How do you grip a surface that is partly greasy and partly charged? This site on a tail assembly chaperone offers a small helical binder an alanine-rich helix and a tail bearing proline and phenylalanine, with acidic and basic side chains close by. All structures and outcomes here come from computation, not measurement.

Target: MALNLIDIPVQGGGWFKPKDNLDAPAILVEVHQFERQRPTPNGPKDSVLADVTVFKDGGALQAGTPEVTKGQRIEQTILARDLETIVGGATIVRLEQVPPKKPGAHPAWVWRPVTDSAVRNAVVAYAEKREQAAEAAVADAPDFD

Starting binder, 63 residues: QRRSRSASSWLLRMYRRLLRVLRDLGYGEEYGPKDAENMTEDEVKEAAKAQVAELRRALRRRQ

In silico complex, binder last:
Amino acid sequence: MALNLIDIPVQGGGWFKPKDNLDAPAILVEVHQFERQRPTPNGPKDSVLADVTVFKDGGALQAGTPEVTKGQRIEQTILARDLETIVGGATIVRLEQVPPKKPGAHPAWVWRPVTDSAVRNAVVAYAEKREQAAEAAVADAPDFD
Amino acid sequence: QRRSRSASSWLLRMYRRLLRVLRDLGYGEEYGPKDAENMTEDEVKEAAKAQVAELRRALRRRQ
Repeated sequence: MALNLIDIPVQGGGWFKPKDNLDAPAILVEVHQFERQRPTPNGPKDSVLADVTVFKDGGALQAGTPEVTKGQRIEQTILARDLETIVGGATIVRLEQVPPKKPGAHPAWVWRPVTDSAVRNAVVAYAEKREQAAEAAVADAPDFD
Repeated sequence: QRRSRSASSWLLRMYRRLLRVLRDLGYGEEYGPKDAENMTEDEVKEAAKAQVAELRRALRRRQ
């Protein structure tokens, strides 16, 4: 019998700010963890820990130059809830702000699917190229002794 | 008596390659500066060692 040591995910990327990313044509969200009703100073909230890759505009998408943040915490109610089933995987989305269901409540942040196949394919190609580059770099690295 | 010297071009290419990959994965400045102009060969080598070690850990976590 061997110990199966699994590192605890660590938040290092701060809190996800949907407003900053509203106009992004694509966001790749790689979901590591979901916590139901995580305690916060503002009360319990459903919470996701994810790596977030934001293609800020069409130029970033074309050039493959997104902003990548490891270990972001996502605690907006609908955003976190909808990522629960994706833990261990990834999704390609964009943001939308929708009117509240109740009068006087704040508008809500929601994910929307990216439906343009060219946009989806560009994000997938970027992610595959990034993974392949990491594998190749490690394989090609010499013994530094 | 030790000697400090400029990094070879081969070592610099590997360093920059590894760093680019790490930055594409979202790592910040902890694995070295983009411009290695003022780094000695020993500094570049130690940074590259750390870069490889972290990439191996990152690839293991993703698989």

## Design 1: M14Q

Met14, in the binder's first helix, rests on the target's Asp140, Ala141 and Pro142. With M14Q, predicted affinity falls. Glutamine touches Pro142 and Phe144 but leaves Asp140 and Ala141, and a polar amide probably covers this patch less well.

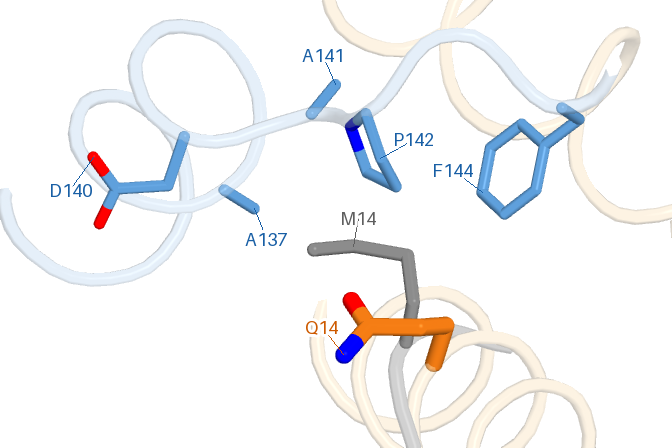
M14Q beside target Ala137, Asp140, Ala141, Pro142 and Phe144, with the old side chain gray, the new one orange and the target blue. Dashes in these pictures mark polar contacts in a single prediction; the text counts only contacts that most of the models share.

## Design 2: L25V and A48V

The binder's Leu25 (first helix) lies against target Arg130, and Ala48 (second helix) against Phe144. Together, L25V and A48V give a much poorer predicted binder. Both valines keep those partners, but binder Leu59 loses Val138 and Arg62 loses its salt bridge to Glu131. The second helix may shift, though neither mutation can be singled out.

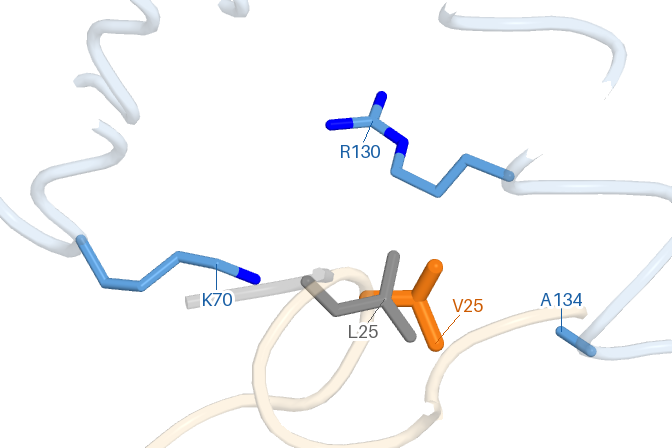
L25V near target Lys70, Arg130 and Ala134.

## Design 3: A48I

A48I alone enlarges the alanine facing target Phe144. Predicted binding is stronger, making this the best design so far. Isoleucine reaches Pro142 as well as Phe144, and the added nonpolar cover apparently outweighs binder Leu59 losing Val138.

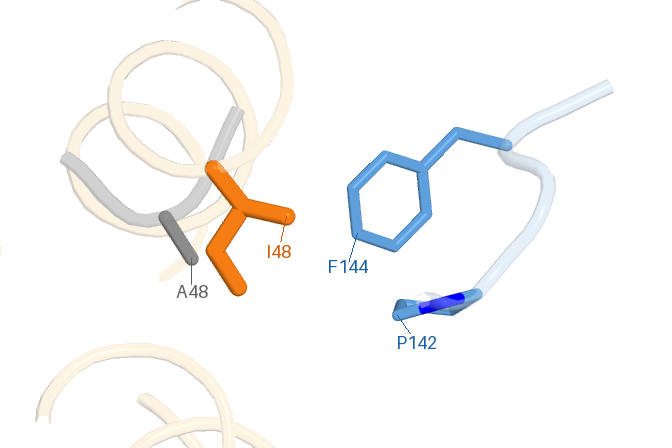
A48I with target Pro142 and Phe144.

## Design 4: L25Y

On the Ile48 background, L25Y replaces the leucine touching target Arg130. The mutation is predicted to be tolerated, without a clear gain, so leucine stays. Tyrosine keeps Arg130 and adds Ala134, suggesting that there is room here but little reward for bulk.

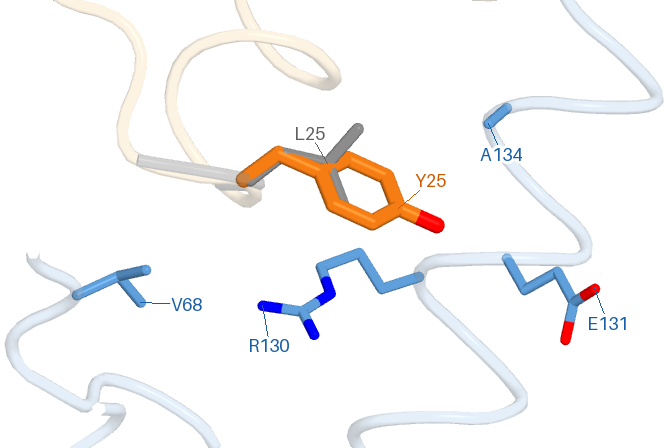
L25Y among target Val68, Arg130, Glu131 and Ala134.

## Design 5: L18F

Leu18, in the first helix, sits on target Ala137. L18F is predicted to be damaging. The ring adds Ala141 and Pro142, and the second helix gains contacts too, but binder Met14 loses Ala137 and Ala141. Phenylalanine may be crowding out a neighbor that fits better.

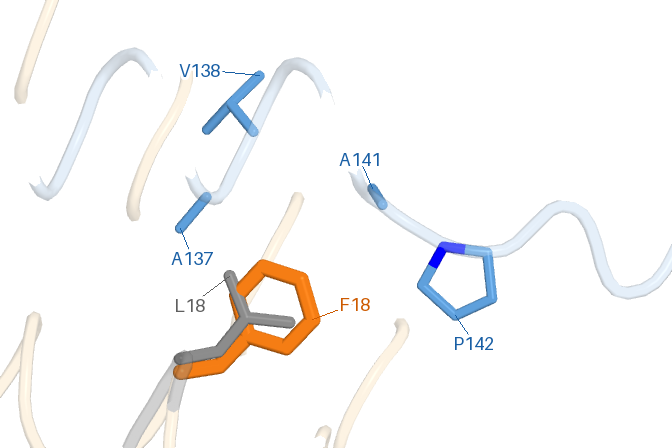
L18F facing target Ala137, Val138, Ala141 and Pro142.

## Design 6: L11Y and L25D

L11Y changes a first-helix leucine touching target Phe144, and L25D the one on Arg130. Predicted affinity rises, and both mutations join Ile48 in the best design so far.

Tyr11 spans Pro142 and Phe144. Asp25 forms salt bridges with the target's Lys70 and Arg130, plus a backbone hydrogen bond with Lys70, while binder Asp24 lets go of Arg130. A carboxylate suits these basic neighbors, but this design alone cannot divide the credit.

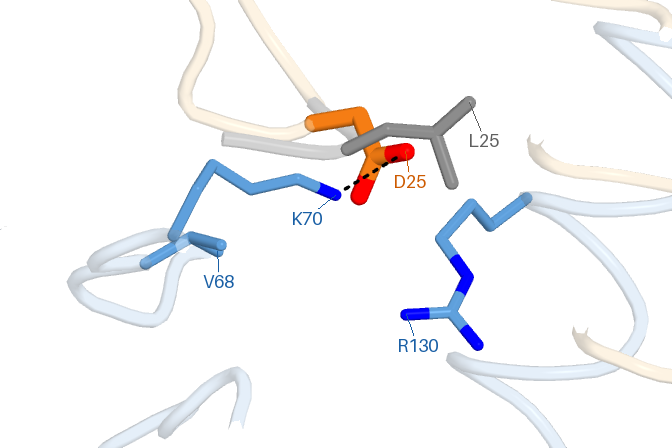
L25D near target Val68, Lys70 and Arg130.

## Design 7: Y11L and D25F

Y11L removes the ring on target Pro142 and Phe144, while D25F replaces the acid paired with Lys70 and Arg130. The result is a poorer predicted binder. Leu11 keeps only Phe144, and Phe25 lies against Arg130 and Ala134. Lost charge pairing is a plausible cause, although two things change at once.

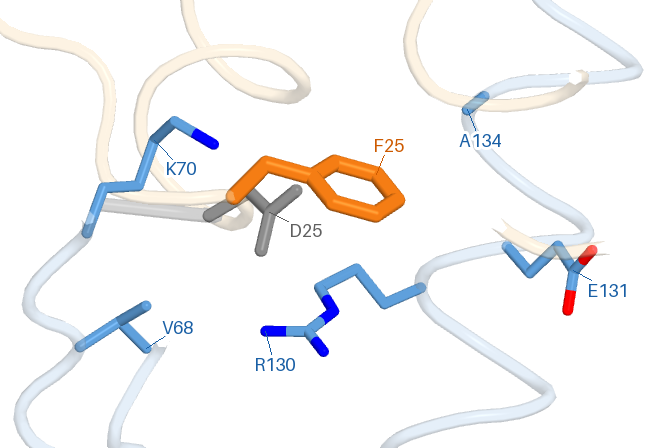
D25F amid target Val68, Lys70, Arg130, Glu131 and Ala134.

## Design 8: L18F and K45F

L18F again replaces the leucine on target Ala137, now with K45F at a second-helix lysine that leans on Phe144. Predicted binding is far weaker. No reliable binding arrangement emerges, so there are no contacts to interpret. L18F was already unfavorable in Design 5, and the share due to K45F is unknown.

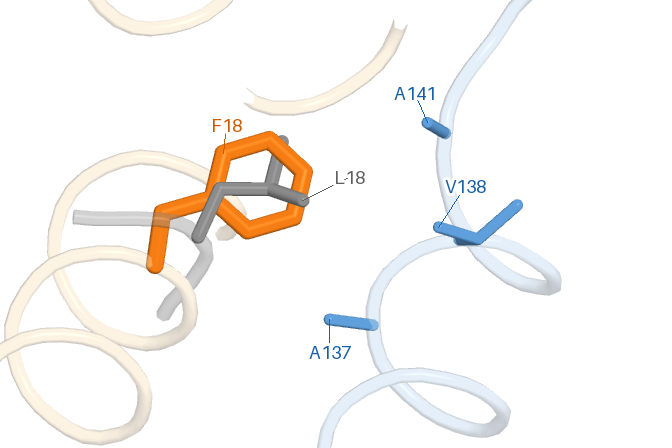
L18F with target Ala137, Val138 and Ala141.

## Design 9: L59K

Leu59, late in the second helix, nestles against target Glu131, Ala134 and Glu135. L59K lowers predicted affinity. Lysine makes a salt bridge to Glu135 but gives up leucine's packing, and an exposed ion pair probably cannot repay that loss.

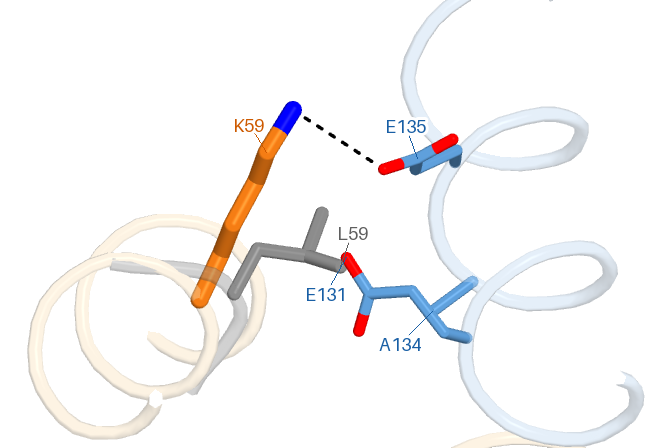
L59K beside target Glu131, Ala134 and Glu135.

## Design 10: S8L

S8L alters a binder loop serine that has no persistent contact with the target. Predicted binding is weaker. Leucine finds no lasting partner either, and distant binder Arg62 stops resting on Arg130. The contacts offer no clear explanation.

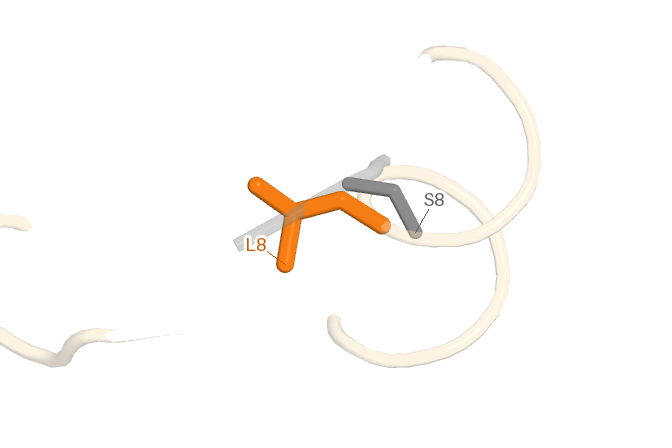
S8L, with no target residue close enough to draw.

## Design 11: R61Y and R62Q

Near the end of the second helix, Arg61 sits close to the target's like-charged Lys70. Arg62 is near Lys70 and Arg130, but also forms salt bridges with Glu30 and Glu131. R61Y with R62Q is predicted to be severely damaging, and the binder cannot be placed with confidence. Losing those bridges may outweigh any relief from repulsion, though the tyrosine could contribute.

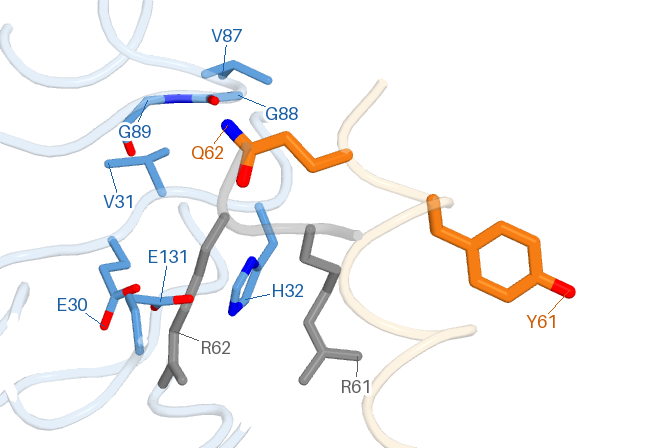
R61Y and R62Q, overlaid on the earlier design's pose, with target Glu30, Val31, His32, Val87, Gly88, Gly89 and Glu131.

## Design 12: R17Q and R62V

Arg17, in the first helix, pairs with target Asp140, touches Ala137 and hydrogen-bonds to the backbone of Ala136. R17Q replaces it, while R62V removes the partner of Glu30 and Glu131. Predicted affinity falls sharply, leaving no trustworthy model of the complex. Charge pairing is probably lost at both ends of the target helix, but the separate costs are unknown.

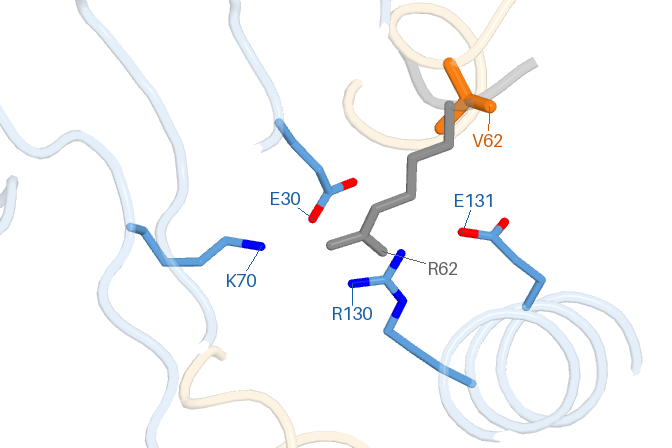
R62V, overlaid on the earlier design's pose, near target Glu30, Lys70, Arg130 and Glu131.

## Design 13: Y27L and L59Q

Y27L changes a binder loop tyrosine resting on target Lys70, and L59Q the leucine on Glu131, Ala134 and Glu135. This is a far poorer predicted binder, with no dependable placement. A polar residue at 59 may sacrifice packing, as lysine did, but Y27L could also be responsible.

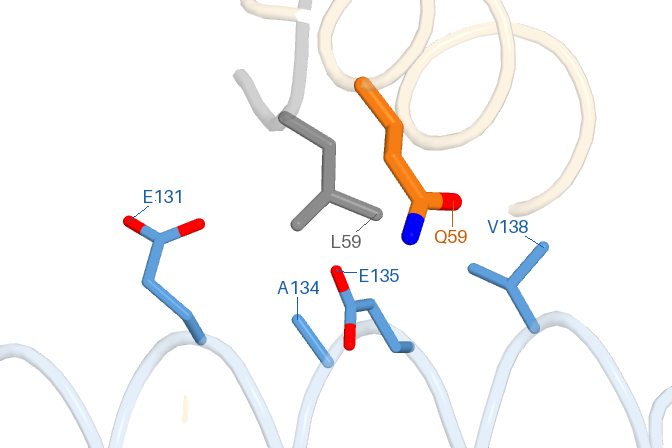
L59Q, overlaid on the earlier design's pose, by target Glu131, Ala134, Glu135 and Val138.

## Design 14: Y11L

Y11L alone reverts the tyrosine covering target Pro142 and Phe144. Predicted affinity is essentially unchanged, and Tyr11 is retained. Leucine keeps Phe144, while both it and binder Ile48 lose Pro142 at little apparent cost. This points to Asp25 as the main source of the gain in Design 6, and to its removal as the problem in Design 7.

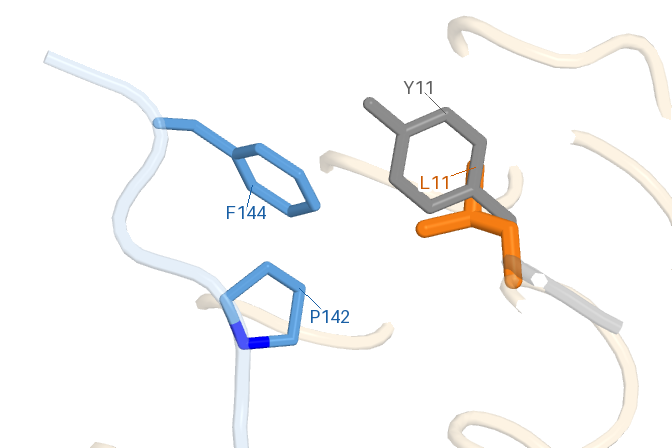
Y11L next to target Pro142 and Phe144.

## Design 15: L59Y

L59Y puts a ring where leucine meets target Glu131, Ala134 and Glu135. Predicted binding is much weaker. Tyrosine loses Glu135, binder Asp25 loses its backbone hydrogen bond with Lys70, and Arg62 comes off Arg130. The ring seems to fit badly enough to disturb neighboring contacts.

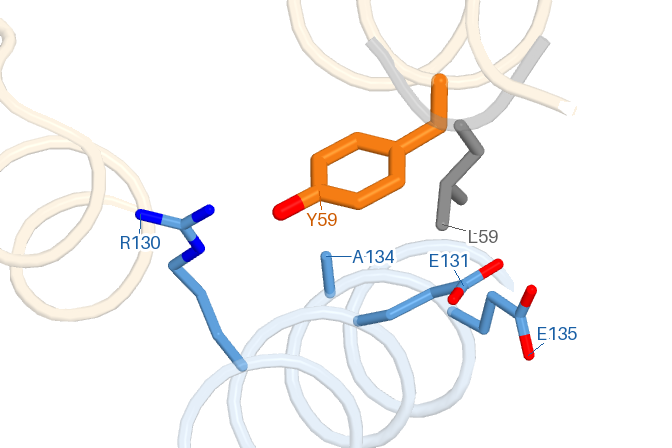
L59Y against target Arg130, Glu131, Ala134 and Glu135.

## Design 16: M14T and L59A

M14T shortens the methionine spanning target Ala137, Asp140, Ala141 and Pro142, and L59A trims the leucine on Glu131, Ala134 and Glu135. The pair is predicted to be very damaging, and no convincing complex results. Both probably remove useful packing, in unknown proportions.

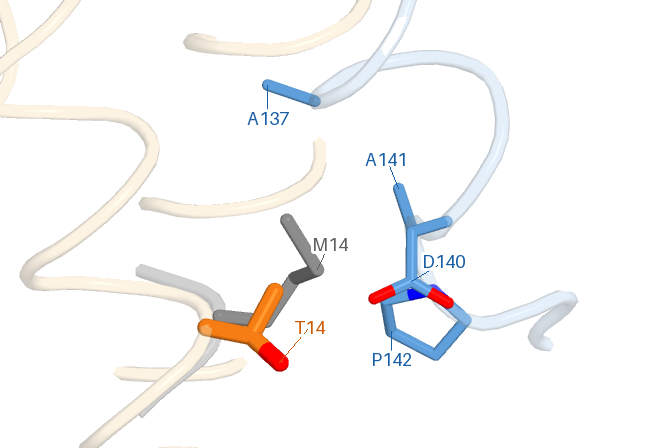
M14T with target Ala137, Asp140, Ala141 and Pro142.

## Design 17: Y11L and M14L

Y11L, at the tyrosine on target Pro142 and Phe144, now accompanies M14L, at the methionine stretching from Ala137 to Pro142. Predicted affinity falls. Leu11 keeps Phe144, but Leu14 touches only Ala141. Since Y11L alone is about neutral, M14L is the likely cause: branched leucine apparently cannot follow the surface as flexible methionine does.

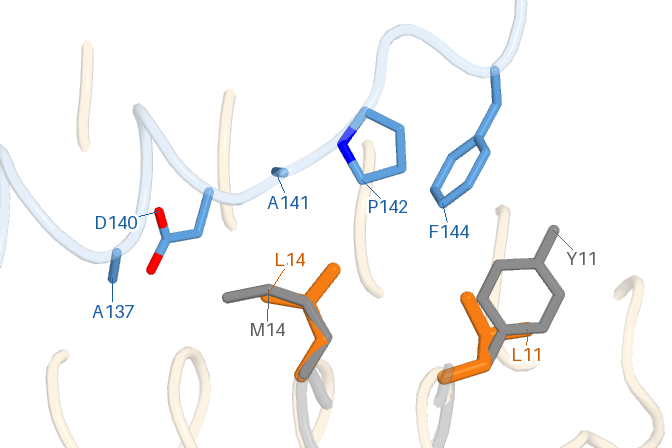
M14L and Y11L with target Ala137, Asp140, Ala141, Pro142 and Phe144.

## What the target wants

The best overall is Design 6, carrying L11Y, L25D and A48I. It is a far better predicted binder than the start, with a confidently modelled interface.

Final binder: QRRSRSASSWYLRMYRRLLRVLRDDGYGEEYGPKDAENMTEDEVKEAIKAQVAELRRALRRRQ

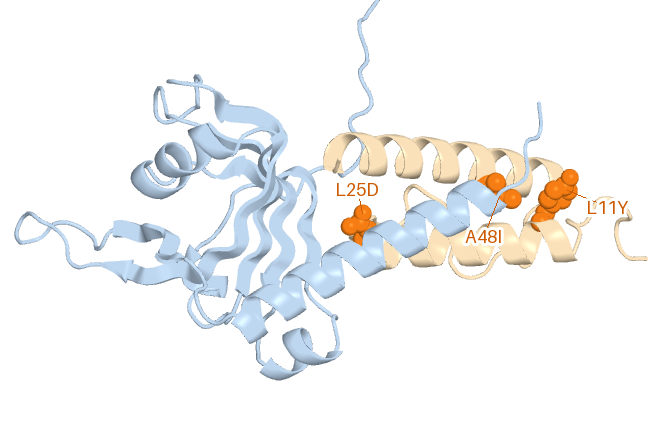
The final complex, with the target pale blue, the binder pale orange and side chains that differ from the start as orange spheres.

The predictions favor well-fitted nonpolar side chains along the target's helix and tail: methionine at binder position 14, leucine at 18 and 59, and isoleucine at 48 against Pro142 and Phe144. Position 11 accepts leucine or tyrosine.

They also favor complementary charge, most clearly aspartate at 25 between the target's Lys70 and Arg130. Binder Arg17, facing Asp140, and Arg62, facing Glu30 and Glu131, look worth keeping, although they were changed only in double mutants.

The models argue against rings at 18 or 59, lysine at 59, glutamine or leucine at 14, leucine at 8, and trading the acid at 25 for hydrophobic bulk.